# Side-chain replacements in a nanobody designed against guanylate kinase

Target, guanylate kinase: MRESATGAVMAGPRPVVLSGPSGAGKSTLLKMLMKEFNGLFGFSVSHTTRKPRPGEVNGKDYHYVSREVMQAGISNGEFIEHAEFSGNLYGTSKAAVQEVQARNLICILDIEMQGVKSIKKTDLNPIYISIQPPSMDILEKRLRDRKTESEESLQKRLRAASVDLEISKEPGLFDVVIVNDNLDDAYRELKGALIEEIQTVQGSTKA

Starting nanobody, numbered sequentially along the chain: QVQLQESGGGLVQAGGSLRLSCAASGNISSNGFMGWYRQAPGKEREFVAAIIGNGDTYYADSVKGRFTISRDNAKNTVYLQMNSLKPEDTAVYYCASSLLIYWGQGTQVTVSS

Predicted starting complex, target first:
Amino acid sequence: MRESATGAVMAGPRPVVLSGPSGAGKSTLLKMLMKEFNGLFGFSVSHTTRKPRPGEVNGKDYHYVSREVMQAGISNGEFIEHAEFSGNLYGTSKAAVQEVQARNLICILDIEMQGVKSIKKTDLNPIYISIQPPSMDILEKRLRDRKTESEESLQKRLRAASVDLEISKEPGLFDVVIVNDNLDDAYRELKGALIEEIQTVQGSTKA
Amino acid sequence: QVQLQESGGGLVQAGGSLRLSCAASGNISSNGFMGWYRQAPGKEREFVAAIIGNGDTYYADSVKGRFTISRDNAKNTVYLQMNSLKPEDTAVYYCASSLLIYWGQGTQVTVSS
Repeated sequence: MRESATGAVMAGPRPVVLSGPSGAGKSTLLKMLMKEFNGLFGFSVSHTTRKPRPGEVNGKDYHYVSREVMQAGISNGEFIEHAEFSGNLYGTSKAAVQEVQARNLICILDIEMQGVKSIKKTDLNPIYISIQPPSMDILEKRLRDRKTESEESLQKRLRAASVDLEISKEPGLFDVVIVNDNLDDAYRELKGALIEEIQTVQGSTKA
Repeated sequence: QVQLQESGGGLVQAGGSLRLSCAASGNISSNGFMGWYRQAPGKEREFVAAIIGNGDTYYADSVKGRFTISRDNAKNTVYLQMNSLKPEDTAVYYCASSLLIYWGQGTQVTVSS
């Protein structure tokens, strides 16, 4: 973040790290937020070593790069997180987040817990928000009611969610932990955590 | 936001040398990835060379031993020294930064036989 009197130019709005297990309600809350504040949020464009599919556009769907470029960026610590998937590398770069900030948009980073810890090592200074279910029993019920998974897959999700919940309690890891019991209440908490950033962006778009 | 401006292109005889420069401005990471790509008429843009924050360099096989990438952090400028140029090196050369998020306008290099 650039400072005022010494010639600093503001880097843009703080990014938002949104973390939490599948079934906690993250996507629903995010949809509500983006619908109410249309045009104030963005997602970073990921890098991939995969070739573009028909209809995909470089710089919109992904930044398509060679494995060599991707590996160089990994070695230089330019990725907040990265993973291999089906023989290709994927990653979120700090520069891609900064590109969203440069457009005066609040960048949403919907990432898993290990990514949260990786971002802590950067100078991005995001707002860290964890979305959690009220209990593991309620999460299990929500996931089973979807009727979209095998028992094996469901048990893997529940184990991962239990670990995620325990980690979310670590002091200093998250700025806000929102327990999504009542959707409207959880949404008010989410909005409250972001209202300063939202108001800043709203003021800047008129200037 | 990052702005990149290439310079140093031109016409040169085969076997000759040119030095390209890419001046970067804006919100630049001093340890960021910077690289050179090129595009010949009718061909896809291809990797040439890159330098990363710790000083490590990477080169396409077609230019290894002939091209050298270097950086002057005080000037936020990356250089591509191109020696032993061949007609096959004829292309528009583009500077890229931030893992190919930002690109310059390109500079023409023409190598005559």

All structures and outcomes here are computed predictions, not measurements.

## 1. p.Ile52Val + p.Ile101Ser

The binder's Ile52, in CDR2, rests against target Ala72 and Asn76, while its Ile101, in CDR3, contacts target His47, His63, Ala95, Ala96 and Glu99. With both replaced, predicted binding goes down, and the starting design is kept. No reliable pose emerges. Both side chains shrink and one turns polar, so lost hydrophobic packing is a plausible cause.

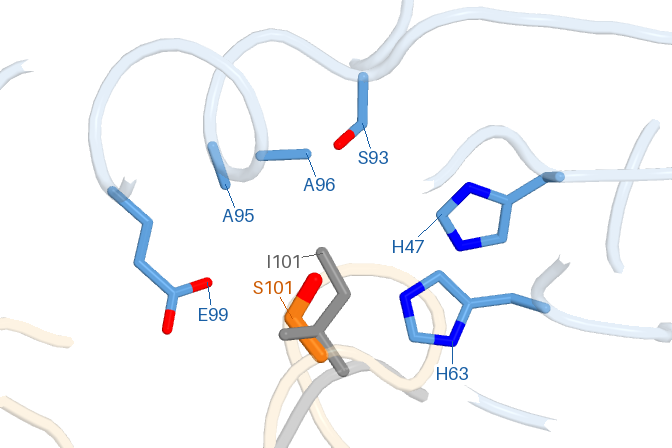
Close-up of p.Ile101Ser near target His47, His63, Ala95, Ala96 and Glu99, with the old side chain gray, the new one orange and target residues blue. Throughout, dashed lines are the polar contacts of just the one model drawn; the text goes by what most predictions agree on, which may be fewer bonds.

## 2. p.Gly32Ser + p.Gly53Leu

In the binder, Gly32 of CDR1 grazes target Asn76 and Glu78, and Gly53 of CDR2 forms a backbone hydrogen bond with Asn76. Relative to the starting design, the pair seems to disfavor complex formation in the model and is dropped. The variant cannot be placed with confidence. Added side chains may crowd the target or restrict backbone shapes that glycine allows.

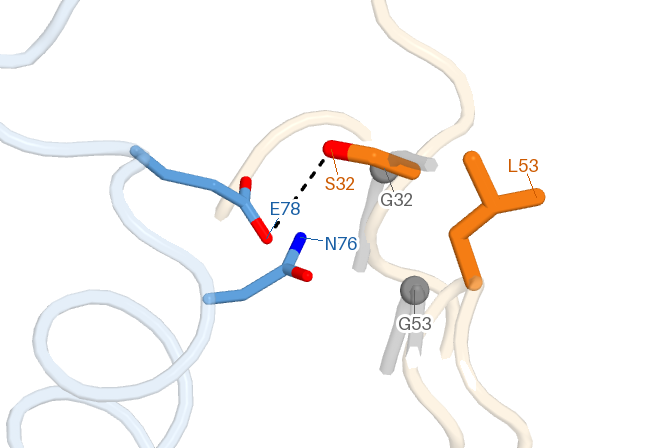
Close-up of p.Gly32Ser + p.Gly53Leu with target Asn76 and Glu78.

## 3. p.Ile52Thr + p.Ile101Leu

The same two binder isoleucines change, Ile52 against target Ala72 and Asn76, and Ile101 against the patch around target Ala95 and Ala96. Predicted binding is weaker than that of the starting design, which stays. The pose is uncertain. Threonine adds polarity and leucine shifts the side chain's branch point, and either could spoil the fit.

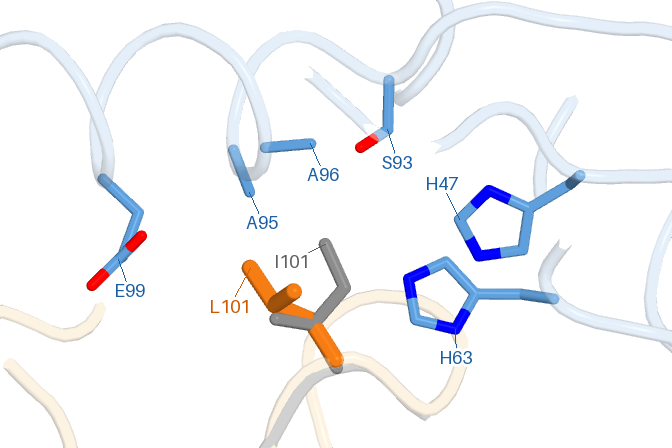
Close-up of p.Ile101Leu with target His47, His63, Ala95, Ala96 and Glu99.

## 4. p.Phe33Trp + p.Ile101Val

The binder's Phe33, in CDR1, lies against target Val69 and Ala72 and makes a backbone hydrogen bond with Glu78. Binder Ile101 spans target His47, His63, Ala95, Ala96 and Glu99. Predicted binding goes up sharply, making this the best design so far.

Trp33 keeps the hydrogen bond and the Val69 contact, and trades packing on Ala72 for packing on Glu78. Val101 retains Ala95, Ala96 and Glu99 but leaves both histidines, and binder Tyr58 now reaches target Glu68. The broader ring and shorter CDR3 side chain may seat the nanobody better, though their contributions cannot be separated.

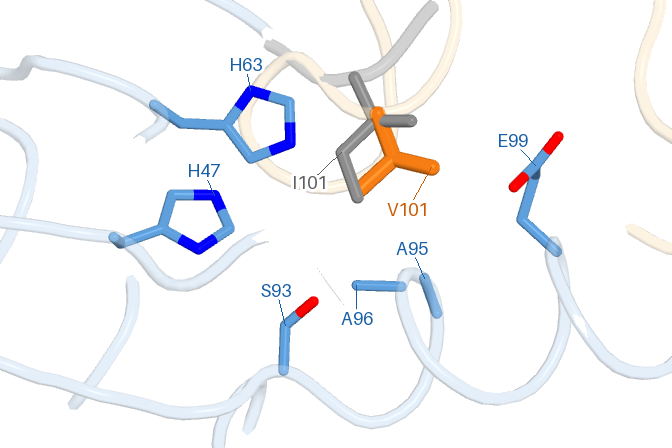
Close-up of p.Ile101Val with target His47, His63, Ala95, Ala96 and Glu99.

## 5. p.Ser98Ala + p.Leu99Tyr

In the binder's CDR3, Ser98 only brushes target Glu78 and Ala95. Leu99 sits against target His47, Gly73, Glu78 and Phe79, with a backbone hydrogen bond to His47. Compared with the best design so far, the pair is predicted to strongly disfavor complex formation and is discarded. No dependable pose results. Tyrosine may be too bulky for this site, although the lost serine hydroxyl could also matter.

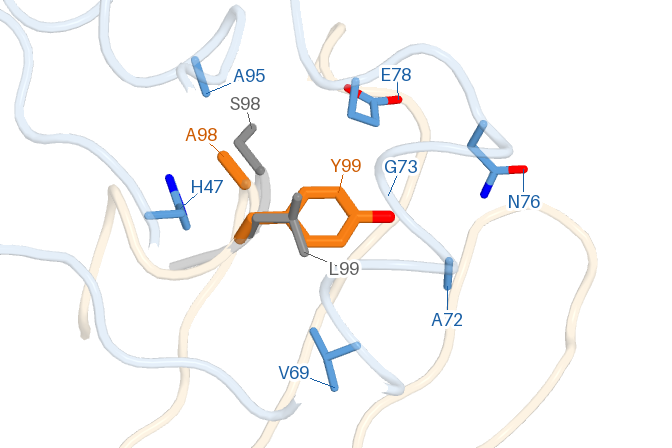
Close-up of p.Ser98Ala + p.Leu99Tyr with target His47, Gly73, Glu78 and Ala95.

## 6. p.Met34Arg + p.Leu99Val

The binder's Met34, in CDR1, has no lasting target contact, whereas its Leu99 contacts target His47, Gly73, Glu78 and Phe79. This variant's modelled binding is stronger than that of the best design so far, and both replacements are carried forward.

Val99 keeps the backbone hydrogen bond to His47 and the packing on His47, Glu78 and Phe79, giving up Gly73. Binder Trp33 gains target Ala72, while binder Val101 loses target Glu99. Compact valine may let the surfaces settle together. Arg34 makes no consistent contact, but an indirect contribution remains possible.

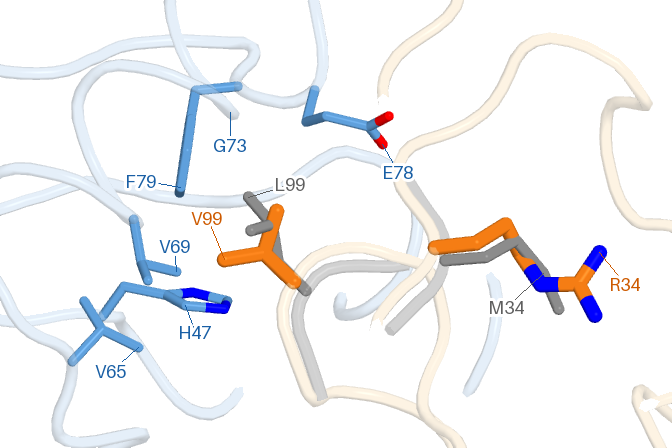
Close-up of p.Met34Arg + p.Leu99Val with target His47, Gly73, Glu78 and Phe79.

## 7. p.Trp33Phe + p.Val99Leu

Two binder positions revert to their starting residues. Trp33 covers target Val69, Ala72 and Glu78, and Val99 meets target His47, Glu78 and Phe79. Predicted binding falls steeply, so neither reversion is kept. The pose becomes unreliable. Since Arg34 and Val101 remain in the binder, they appear insufficient alone, and tryptophan at 33, valine at 99, or both probably matter.

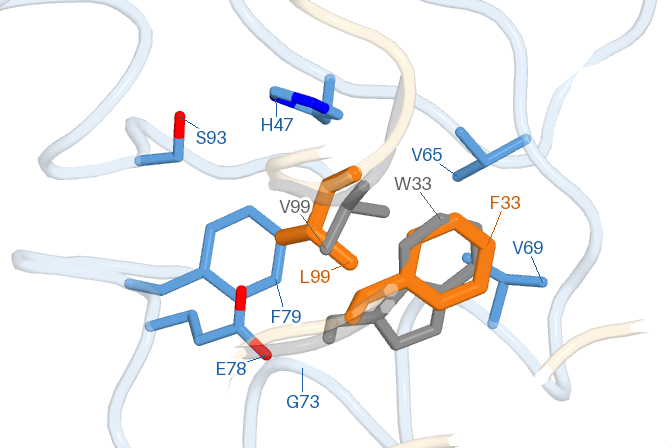
Close-up of p.Trp33Phe + p.Val99Leu with target His47, Val69, Glu78 and Phe79.

## 8. p.Tyr58Leu + p.Val99Ala

The binder's Tyr58, in CDR2, leans on the target helix at Glu68 and Ala72, and its Val99 rests on target His47, Glu78 and Phe79. Against the best design so far, the pair seems to strongly disfavor the modelled complex and is set aside. No trustworthy placement is found. Both replacements remove packing surface, and alanine may underfill the space valine occupies.

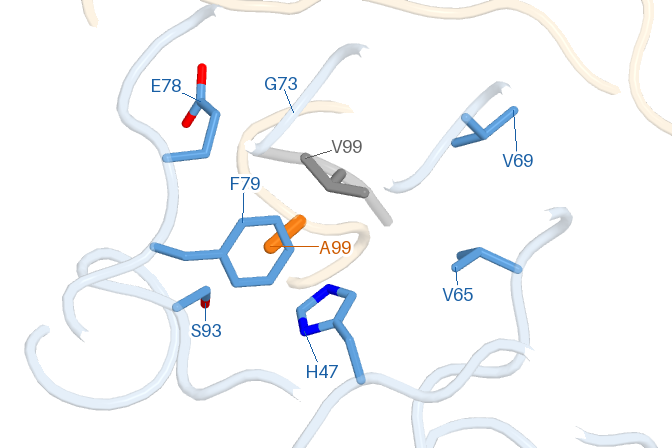
Close-up of p.Val99Ala, overlaid on the earlier design's pose, with target His47, Glu78 and Phe79.

## 9. p.Asn31Met + p.Tyr102Glu

The binder's Asn31, in CDR1, forms a backbone hydrogen bond with target Asn76, and its Tyr102, in CDR3, lies against target Glu99. Predicted binding is far weaker than that of the best design so far, which stands. The pose is unresolved. Glutamate at 102 would remove an aromatic contact and bring like charges together, a plausible cause, although the methionine may contribute.

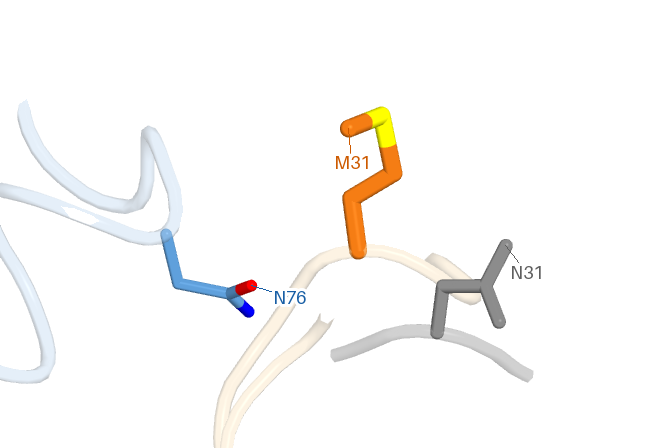
Close-up of p.Asn31Met, overlaid on the earlier design's pose, with target Asn76.

## 10. p.Trp33Tyr + p.Gly53Leu

Binder Trp33 contacts target Val69, Ala72 and Glu78, while binder Gly53 hydrogen-bonds through the backbone to target Asn76. Expected binding drops greatly, and the variant is abandoned. It has no well-defined pose. Tyrosine offers less ring surface than tryptophan, and leucine at 53, also present in variant 2, may obstruct the approach to Asn76.

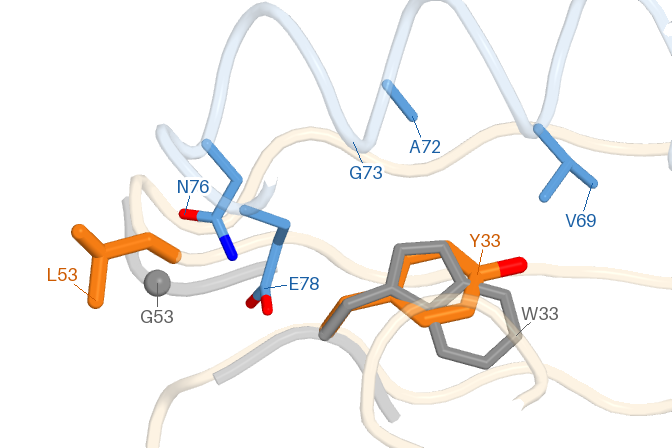
Close-up of p.Trp33Tyr + p.Gly53Leu with target Val69, Ala72, Asn76 and Glu78.

## 11. p.Val101Gly + p.Tyr102Lys

The binder's Val101 sits on target Ala95 and Ala96, and its Tyr102 on Glu99 of the same helix. The pair is predicted to make complex formation much less favorable, leaving the best design so far unchanged. No convincing pose appears. Lysine could in principle pair with target Glu99, but any such attraction seems not to offset losing two packing side chains.

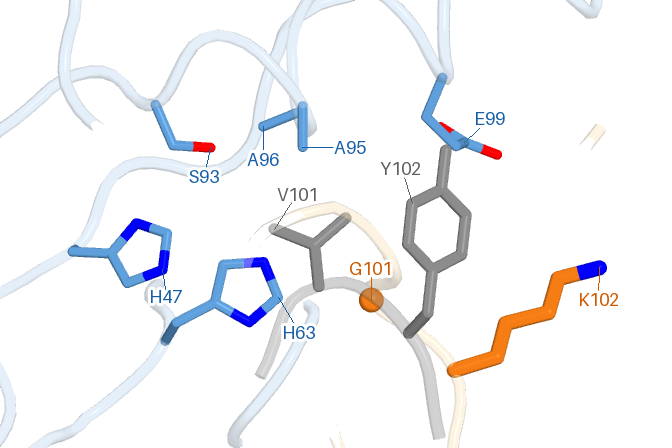
Close-up of p.Val101Gly + p.Tyr102Lys, overlaid on the earlier design's pose, with target Ala95, Ala96 and Glu99.

## 12. p.Asn31Thr + p.Ser98Thr

Binder Asn31 has its backbone hydrogen bond to target Asn76, and binder Ser98 lightly touches target His47, Glu78 and Ala95. Modelled binding is much weaker than that of the best design so far, and neither threonine is adopted. The placement is uncertain. The old contacts explain little, though branching next to the backbone might distort either loop.

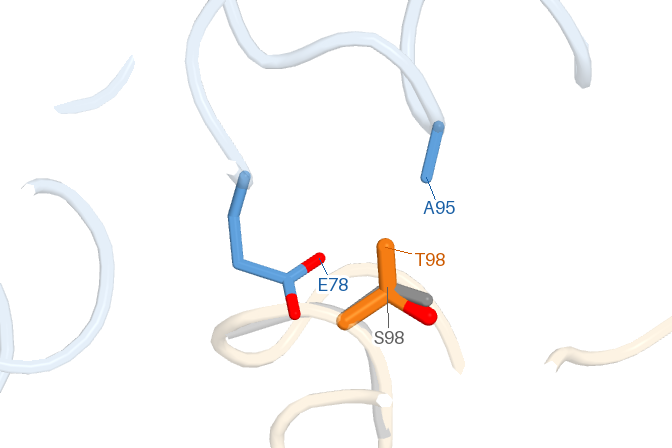
Close-up of p.Ser98Thr with target Glu78 and Ala95.

## 13. p.Asn31Glu + p.Tyr58Ile

The binder's Asn31 hydrogen-bonds to target Asn76, and its Tyr58 contacts target Glu68 and Ala72. Predicted binding stays about level, so the best design so far is retained.

Glu31 preserves the backbone hydrogen bond, which does not require a particular side chain. Ile58 keeps Glu68 but loses Ala72. Neither original side chain therefore seems essential, hinting that the losses in variants 8, 9 and 12 owe more to the accompanying replacements, although different residues were tried there.

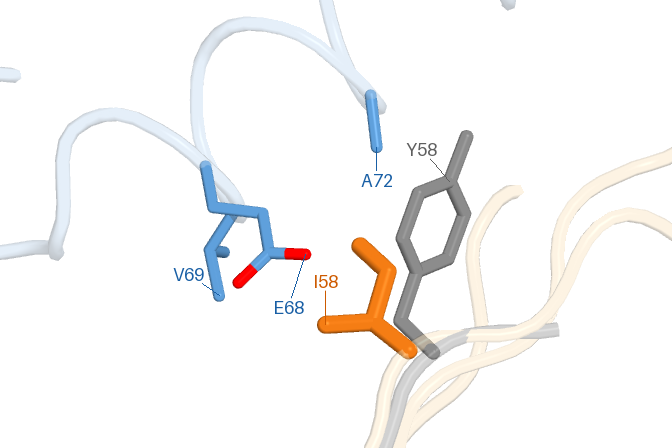
Close-up of p.Tyr58Ile with target Glu68, Val69 and Ala72.

## 14. p.Ser30Arg + p.Leu100Gly

The binder's Ser30, in CDR1, makes no persistent target contact, and its Leu100, in CDR3, rests on target Val65. Relative to the best design so far, the pair seems to favor complex formation in the model, and both replacements are carried forward.

Gly100 gives up the Val65 packing and gains a backbone hydrogen bond to target His63. Glycine's small size and flexibility may let CDR3 approach this target loop more closely. Arg30 has no stable contact, so its share in the gain is unknown.

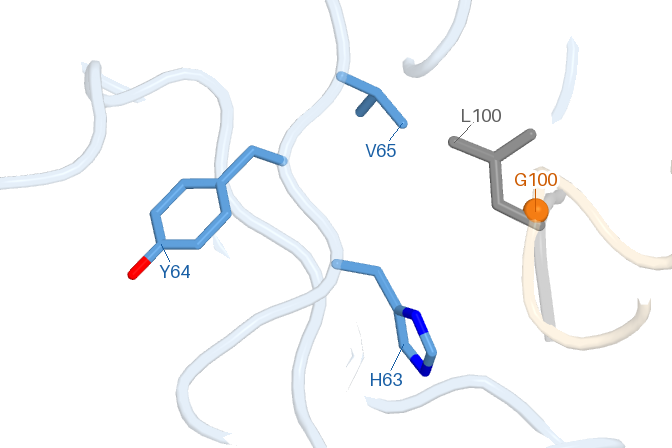
Close-up of p.Leu100Gly with target His63, Tyr64 and Val65.

## 15. p.Ser29Asp + p.Asn54Ser

The binder's Ser29, in CDR1, has no regular target contact, and its Asn54, in CDR2, just skims target Asn76. Computed binding is far weaker than that of the best design so far, so the pair is rejected. No reliable pose is obtained. These sparse contacts do not explain the loss, though repulsion between the new aspartate and target Glu78 is conceivable.

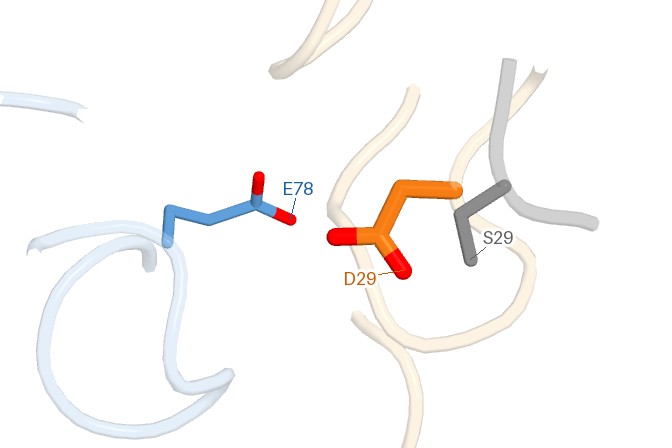
Close-up of p.Ser29Asp, overlaid on the earlier design's pose, with target Glu78.

## 16. p.Ser98Lys + p.Val101Ile

Binder Ser98 grazes target His47, Glu78 and Ala95, and binder Val101 now contacts target His63, Ala95 and Ala96. Predicted binding goes down markedly, and the best design so far remains. The pose is again uncertain. Lysine may not fit despite the nearby acid, and isoleucine, though present at the start, may crowd the altered CDR3.

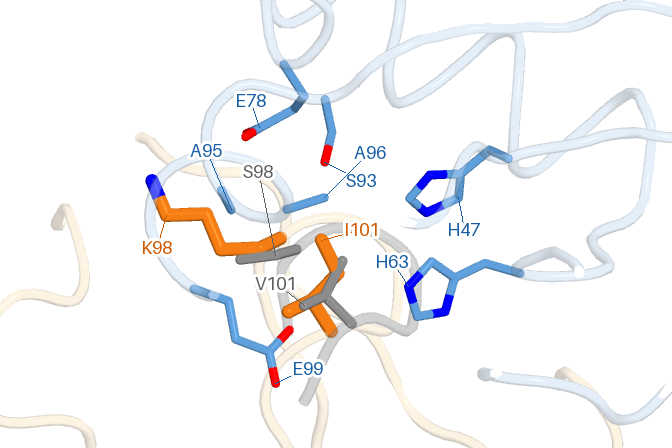
Close-up of p.Ser98Lys + p.Val101Ile with target His47, His63, Glu78, Ala95 and Ala96.

## 17. p.Ser98Arg + p.Val99Ala

The binder's Ser98 lies at the fringe of target His47, Glu78 and Ala95, and its Val99 is set against target His47, Glu78 and Phe79. The pair is predicted to strongly disfavor complex formation and is not kept. The model finds no secure pose. Arginine may disturb the loop, while alanine, as in variant 8, may leave a gap.

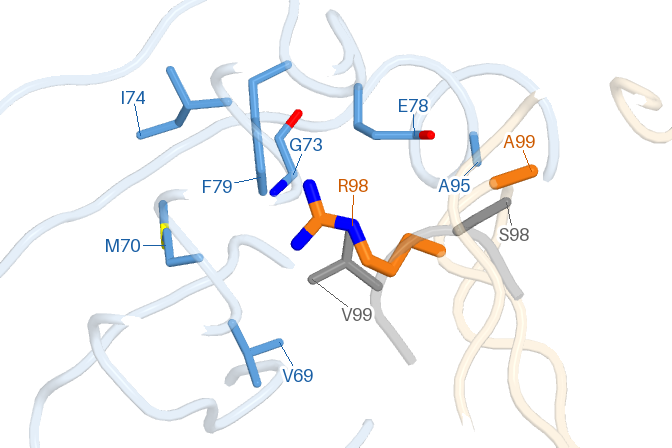
Close-up of p.Ser98Arg + p.Val99Ala, overlaid on the earlier design's pose, with target Glu78, Phe79 and Ala95.

## The resulting design and what the target favors

The best design overall is variant 14, carrying p.Ser30Arg + p.Phe33Trp + p.Met34Arg + p.Leu99Val + p.Leu100Gly + p.Ile101Val. Its interface is modelled with confidence, and its predicted binding is far stronger than that of the starting nanobody.

Final sequence: QVQLQESGGGLVQAGGSLRLSCAASGNISRNGWRGWYRQAPGKEREFVAAIIGNGDTYYADSVKGRFTISRDNAKNTVYLQMNSLKPEDTAVYYCASSVGVYWGQGTQVTVSS

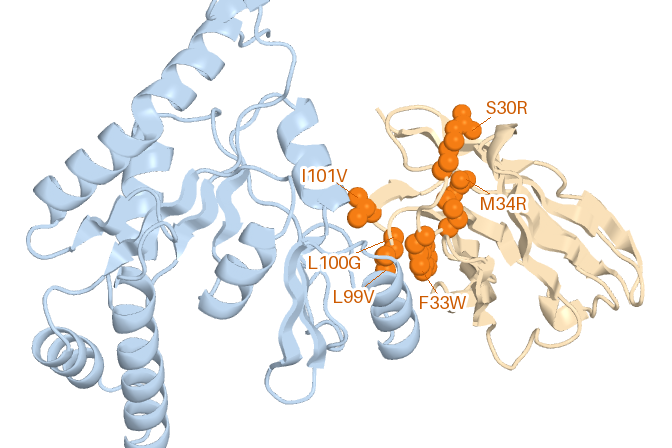
The whole final complex, with the target pale blue, the binder pale orange and side chains that differ from the start as orange spheres.

The predictions favor a broad aromatic side chain at binder position 33, where tryptophan spans target Val69, Ala72 and Glu78. Binder Phe47, Ile52 and Tyr58 add packing along the target helix from Glu68 to Asn76, with isoleucine apparently tolerated at 58. Binder residues 31 and 53 make backbone hydrogen bonds to target Asn76. Position 31 accepts asparagine or glutamate, while 53 seems best left as glycine.

In CDR3, the predictions favor compact residues followed by an aromatic one. Binder Val99 fits against target His47, Glu78 and Phe79, Gly100 hydrogen-bonds to target His63, Val101 covers target His63, Ala95 and Ala96, and Tyr102 lies on target Glu99.

Because replacements always came in pairs, the cautions are inferences. The predictions argue against replacing binder Ser98, adding bulk at 32 or 53, shrinking 52, moving to larger or smaller side chains than valine at 99 or 101, and placing a charge at 102. Despite the target's glutamates, no improvement shows a new salt bridge, and close shape fit with backbone hydrogen bonding appears to be what the predictions reward.